The target is a PAAR domain-containing protein from Acinetobacter, possibly a single domain of it: MASPYITIGCPTTGGGQVISGNSAFLIDGIAIACVGDKATCPAHKTVSTIVSGDPNMQVMGKSAARVNDSLSCGCKLLPKQSLVNQG

The starting binder is a nanobody, numbered sequentially along its chain: QVQLQESGGGLVQPGGSLRLSCAASGSFSSINQMGWYRQDPGKGRELVALINSLGNTLYAGSVKGRFTISRDNAKNTVYLEMSSLKPEDTAVYYCNALVTDYSGRLHQFWGQGTQVTVSS

Predicted starting complex, target first:
């Protein structure tokens, strides 16, 4: 089952991945990521910040990030590959 | 190993209320997190609400203010109280639990689903 929300380890269109999150809530056992969390970006040679999210789903006052939300470098967040979806 | 048994779904008119329950049973050390997801035919499964072991809650924006998640740790049961129901809340609702087994490993379990239909 694929979640539309982002967790640590989710890939980016820049070939990077999300590296921080909030362990108060877990999706598939992995901490949810929010606006302000960081992702690596090899394409832009930087560590980027999540800058958009779901304003209606807040974790400690920060919006939870979704698939296709943006990083400060211009790249987009991508879904984590799930073994459950291979059915 | 672990079973999640959902109940409380049904047919209701717009503006109505329902209470879903999900009881966890089986062999486990502790329940880290419980929650509810829902799925319309032809769509992906969407998060509705989560409650962690400390009682902190998280809600999808589409249900915030109308739905309330709670848990009874003594019964290993999670509840979803749904009010002001709308036709767009129609879905199969699935209970989800993140459970620590006696070896200390975290596992995810799903219930069978319970149908909620909101129709005039």
């Amino acid at each position: 089952m694929a979640s539309p929300y982002i967790t640590i380890g989710c890939p980016t269109t820049g070939g990077g991945q999300v590296i921080s999150g909030n362990s108060a809530f877990l999706i598939d056992g992995i901490a949810i990521a929010c606006v302000g969390d960081k992702a690596t970006c090899p394409a832009h040679k930087t560590v980027s910040t999540i800058v958009s999210g779901d304003p209606n789903m807040q974790v400690m006052g920060k919006s939870a990030a979704r698939v296709n939300d943006s990083l400060s470098c211009g790249c987009k967040l991508l879904p984590k590959q799930s073994l459950v979806n291979q059915g | 190993q672990v079973q999640l048994q959902e109940s409380g779904g049904g047919l209701v008119q717009p503006g109505g209320s329902l209470r879903l329950s999900c009881a966890a049973s089986g062999s486990f050390s502790s329940i880290n997190q419980m929650g509810w997801y829902r799925q319309d035919p032809g769509k992906g499964r969407e998060l509705v609400a989560l409650i962690n072991s400390l009682g902190n809650t998280l809600y999808a924006g589409s249900v915030k203010g109308r739905f309330t998640i709670s848990r009874d740790n003594a019964k290993n049961t999670v509840y979803l109280e749904m009010s002001s129901l709308k036709p767009e809340d129609t879905a199969v609702y699935y209970c989800n639990a993140l459970v620590t087994d006696y070896s200390g490993r975290l596992h995810q379990f799903w219930g069978q689903g319970t149908q909620v239909t909101v129709s005039s």

The site lies in the target's loops. The binder's CDR2 meets a hydrophobic patch formed by target Phe25, Met57 and Val59, while CDR3 lies against Leu26, Asp28 and Gly29. Binder Gln33 and Asn52 hydrogen-bond to the target's backbone. Every structure and every shift in binding described here comes from computation, with nothing measured.

What happens with Thr57→Tyr + Leu58→Glu, both in CDR2?

Prediction: The pair is expected to hurt badly, and no reliable pose emerges. Thr57 only grazes target Phe25, but Leu58 rests on Phe25, Met57 and Val59. A charge on that greasy patch is a plausible cause, though the bulky tyrosine may contribute.

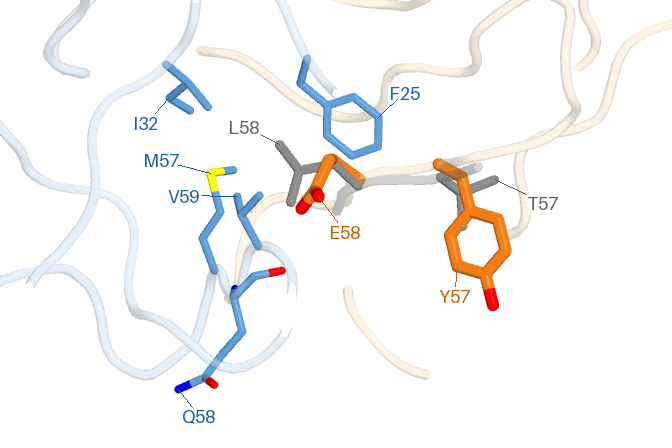
Leu58→Glu + Thr57→Tyr, overlaid on the earlier pose near target Phe25, Met57 and Val59, with old side chains gray, new ones orange and target residues blue. Here and below, any dashes link polar atoms that lie close in one sampled model; a bond that most other predictions lack is treated as absent in the text.

How does Leu50→Ile in CDR2 + Leu106→Asp in CDR3 fare?

Prediction: This candidate is predicted to impair binding severely and cannot be placed with confidence. Leu50 packs against target Phe25, and Leu106 brushes Leu26 and Gly29. Either isoleucine's different branching or a new charge near target Asp28 could be responsible.

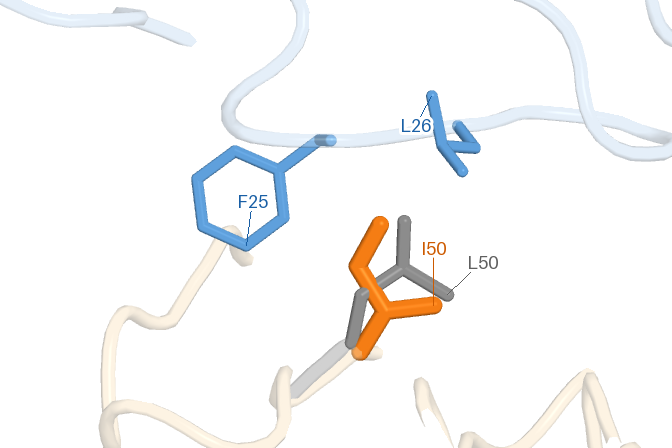
Leu50→Ile, overlaid on the earlier pose beside target Phe25 and Leu26.

And Leu50→Asn + Gln108→Gly?

Prediction: A large loss of binding is expected, again with an uncertain pose. Asparagine offers target Phe25 a polar partner in place of leucine, and glycine cannot make the hydrogen bond from CDR3's Gln108 to target Asp28. Their separate costs are unknown.

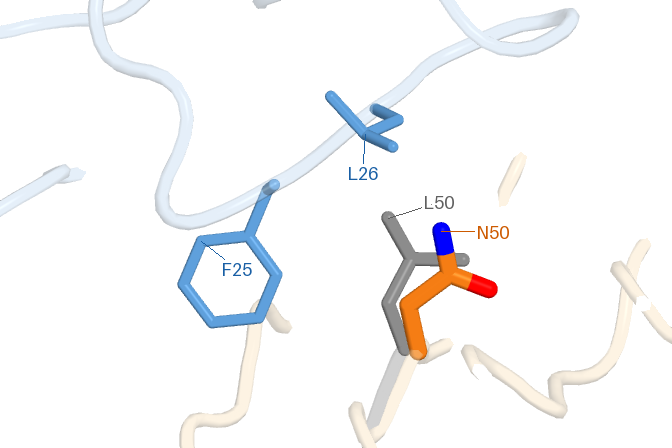
Leu50→Asn, overlaid on the earlier pose with target Phe25 and Leu26.

What follows from Leu58→Ile + Leu106→Val?

Prediction: These replacements are expected to hurt, and leave no dependable pose. Both keep hydrophobic character, at the target's Phe25 patch and beside Leu26 respectively, so altered shape at one position or both may be the trouble.

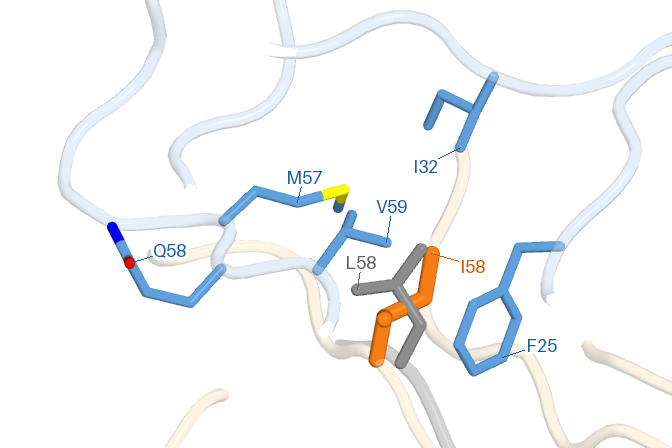
Leu58→Ile among target Phe25, Met57 and Val59.

What does Asn52→Ile do in CDR2?

Prediction: On its own it is predicted to impair binding sharply, with no trustworthy pose. Asn52 hydrogen-bonds to the backbone of target Ala24. Isoleucine's side chain cannot, which suggests that this bond helps position the loop.

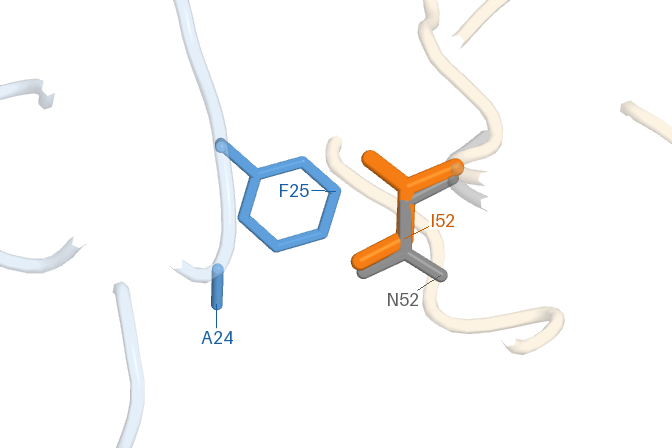
Asn52→Ile, overlaid on the earlier pose next to target Ala24 and Phe25.

Where does Thr57→Ser leave things?

Prediction: Binding is expected to stay about the same. Both side chains only skim target Phe25, so threonine's extra methyl group seems to add little. The starting design remains the running best.

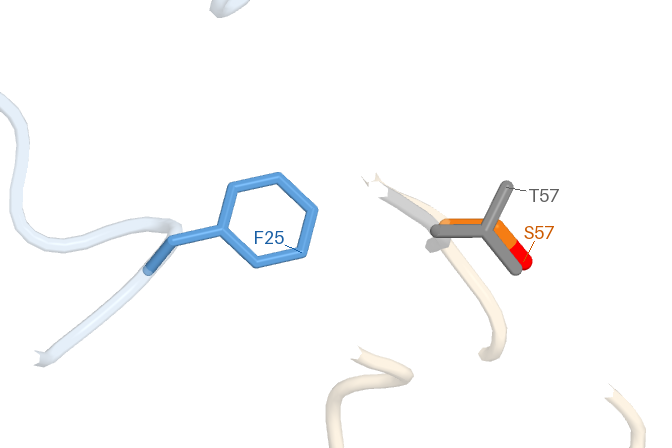
Thr57→Ser beside target Phe25.

What about Leu98→Asp in CDR3?

Prediction: It is expected to hurt. Leucine packs against target Leu26 and Gly29, whereas aspartate hardly reaches them. A short, charged side chain probably suits this nonpolar spot poorly, especially with target Asp28 nearby.

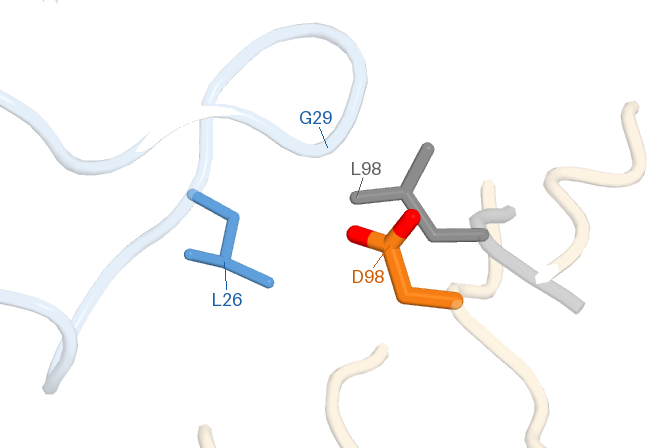
Leu98→Asp with target Leu26 and Gly29.

How does Asn56→Asp in CDR2 + Leu98→Met compare?

Prediction: The pair is predicted to improve binding and becomes the running best. Binder Asn56 has only glancing contact with target Phe25, but Asp56 packs against it. Flexible, nonpolar methionine keeps leucine's contacts with Leu26 and Gly29. Either replacement could supply the gain, and both carry forward.

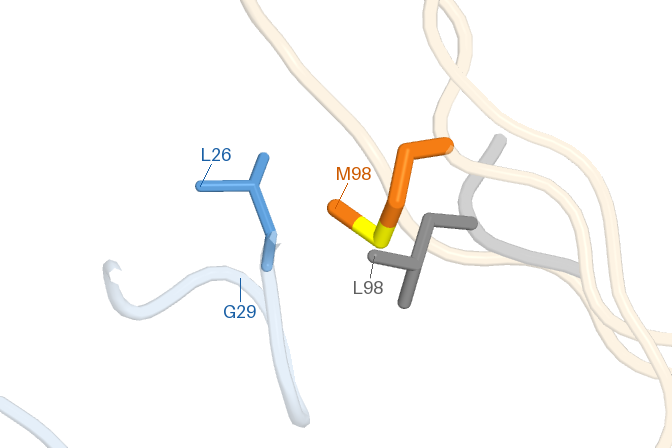
Leu98→Met with target Leu26 and Gly29.

What comes of Gln33→Ile in CDR1 + Tyr59→Trp in CDR2?

Prediction: Binding is expected to suffer greatly, and the pose becomes unreliable. Gln33 both leans on target Leu26 and hydrogen-bonds to its backbone, while Tyr59 scarcely meets Met57. Losing that bond is a likely cost, although tryptophan's bulk cannot be ruled out.

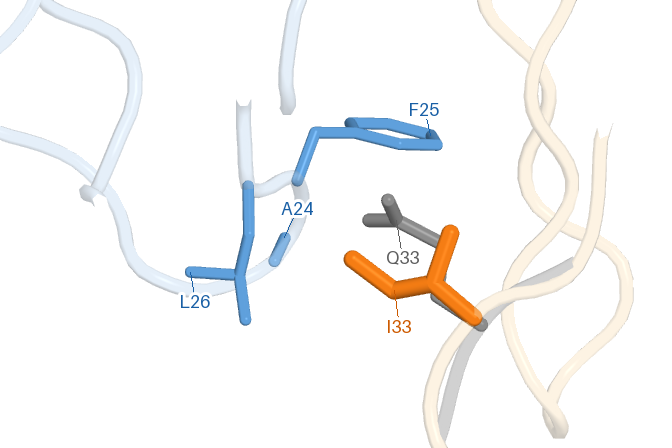
Gln33→Ile, overlaid on the earlier pose near target Ala24, Phe25 and Leu26.

Now, what of Asn52→Leu + Leu58→Asn?

Prediction: This exchange is predicted to impair binding heavily, leaving no credible pose. In the running best, Asn52 bonds to target Ala24 and also packs against Phe25. Leucine gives up that bond, while Asn58 brings a polar amide to the hydrophobic patch. Both may be mismatched.

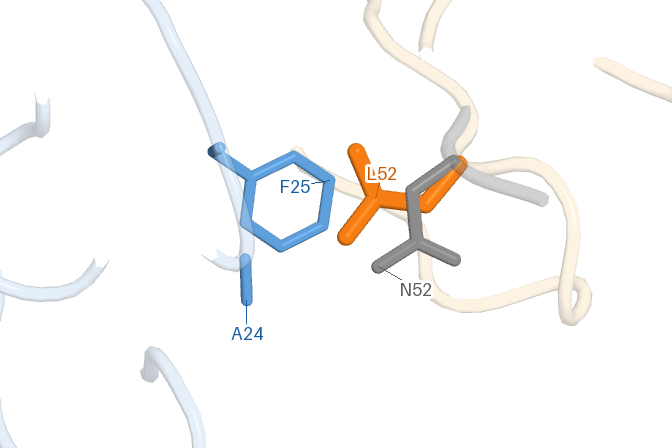
Asn52→Leu, overlaid on the earlier pose by target Ala24 and Phe25.

What is the effect of Leu58→Tyr + Tyr59→Lys?

Prediction: It is expected to hurt a great deal, and no pose can be assigned confidently. Tyrosine may be too large for leucine's place among target Phe25, Met57 and Val59. Lysine also adds a charge where Tyr59 brushes Met57, so the cause stays open.

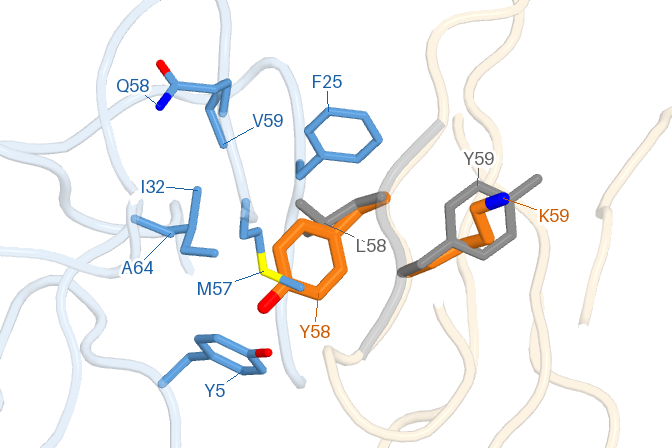
Leu58→Tyr + Tyr59→Lys, overlaid on the earlier pose near target Tyr5, Phe25, Met57 and Val59.

How does Leu54→Arg + Leu58→Val, both in CDR2, turn out?

Prediction: The pair is expected to help, and both replacements enter the running best. Position 54 makes no lasting target contact before or after. Val58 keeps all of leucine's partners, target Phe25, Met57 and Val59, and binder Trp110 newly packs against target Met1. A smaller hydrophobic group may sit more comfortably, but the contacts do not reveal which replacement matters.

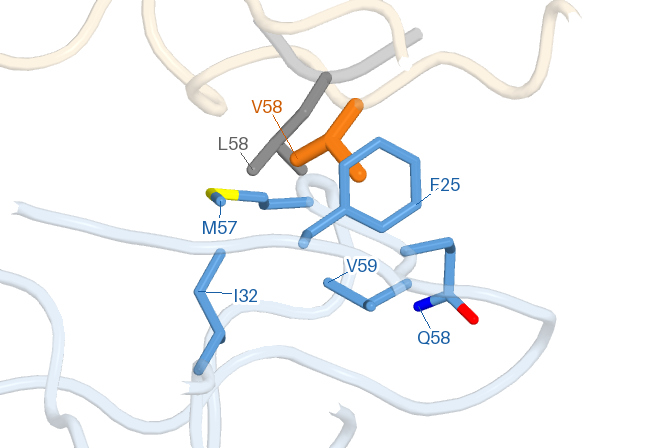
Leu58→Val among target Phe25, Met57 and Val59.

What does Met98→Val bring?

Prediction: A steep drop in binding is expected. In the running best Met98 rests against target Gly29, while valine loses that contact and only grazes Leu26. As with aspartate, the side chain is probably too short.

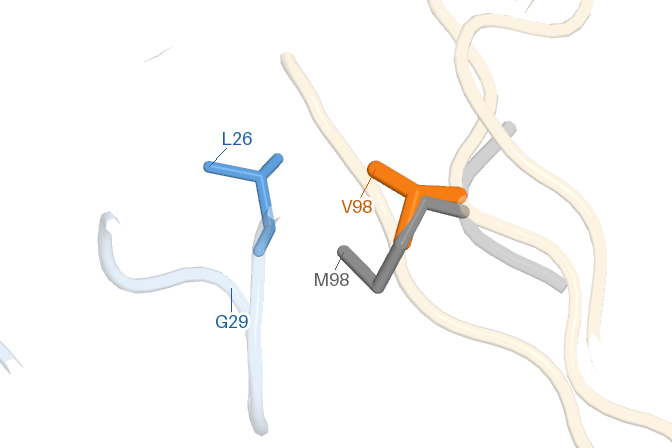
Met98→Val near target Leu26 and Gly29.

What happens with Tyr59→Asn?

Prediction: This replacement is predicted to improve binding and joins the running best. Old and new side chains alike make only slight contact with target Asn56 and Met57. Elsewhere, framework Lys64 gains a hydrogen bond to target Asn56, while binder Arg45 and Trp110 leave target Met1. The benefit seems indirect, perhaps because removing the ring lets the neighbouring framework settle differently.

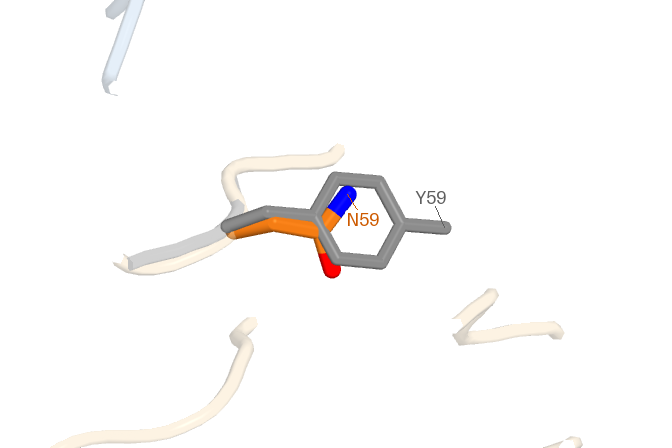
Tyr59→Asn, with no target residue near enough to be drawn.

And Met98→Trp?

Prediction: It is expected to hurt severely. Tryptophan reaches target Leu26 and Asp28 as well as methionine's partner, Gly29. However, binder Gln108 and Lys64 lose their hydrogen bonds to target Asp28 and Asn56, and binder Leu47 parts from Tyr5. The large ring apparently gains local contact at the expense of the wider fit.

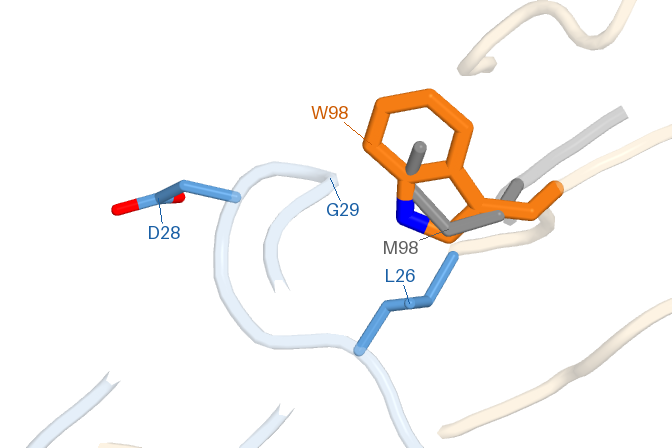
Met98→Trp with target Leu26, Asp28 and Gly29.

How does Arg54→Leu + Asn59→Asp fare?

Prediction: This candidate is predicted to impair binding greatly. Position 54 still has no steady partner, and Asp59 brushes target Asn56 and Met57 just as asparagine does. Yet the binder shifts, and the bond from its Lys64 to target Asn56 disappears. Both replacements make CDR2 more negative, which may be unfavorable near target Asp54, but neither is tested alone.

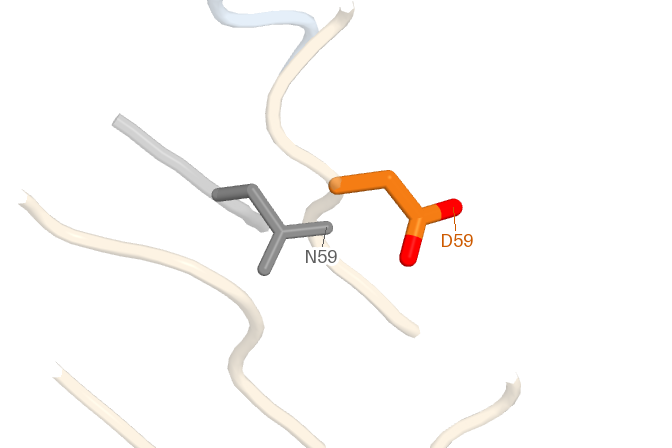
Asn59→Asp, with no target residue lying close enough to appear.

The best design overall carries Leu54→Arg + Asn56→Asp + Leu58→Val + Tyr59→Asn + Leu98→Met. It is predicted to bind far better than the start, with a confidently modelled interface. Its sequence is: QVQLQESGGGLVQPGGSLRLSCAASGSFSSINQMGWYRQDPGKGRELVALINSRGDTVNAGSVKGRFTISRDNAKNTVYLEMSSLKPEDTAVYYCNAMVTDYSGRLHQFWGQGTQVTVSS

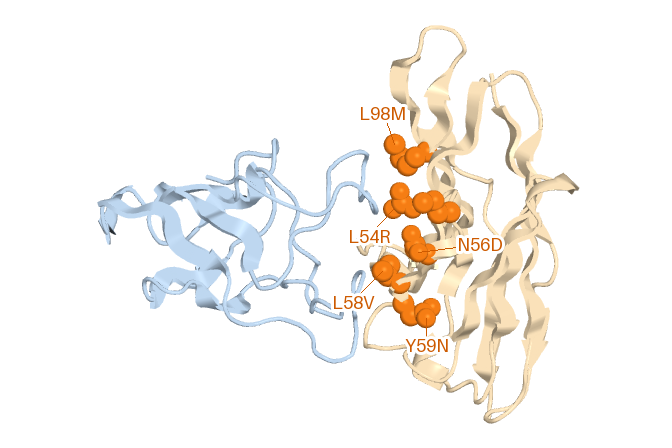
The whole final complex, with the target pale blue, the binder pale orange and side chains that differ from the start as orange spheres.

What, then, does this target want? The predictions favor a binder that surrounds target Phe25, here with Leu50, Asn52, Asp56 and Val58. Position 58 also covers target Met57 and Val59 and appears to suit a compact hydrophobic side chain, valine or leucine. Candidates with glutamate, asparagine, tyrosine or even isoleucine there lose ground, though each carries a second replacement.

Beside this packing, the predictions favor keeping the amides of binder Gln33, Asn52 and Gln108, which hydrogen-bond to the target's Leu26 backbone, Ala24 backbone and Asp28 side chain respectively. The evidence is most direct for Asn52. Binder position 98 does best with a medium-length nonpolar side chain, methionine or leucine, that reaches target Gly29.

The framework contributes too: Leu47, Ala60 and Gly61 meet target Tyr5, and Lys64 bonds to target Asn56, an arrangement modelled with asparagine at binder position 59. The predictions argue against charged or bulky groups on the hydrophobic patch, hydrocarbon in place of the bonding amides, short or oversized residues at 98, and the more negative pairing of Leu54 with Asp59.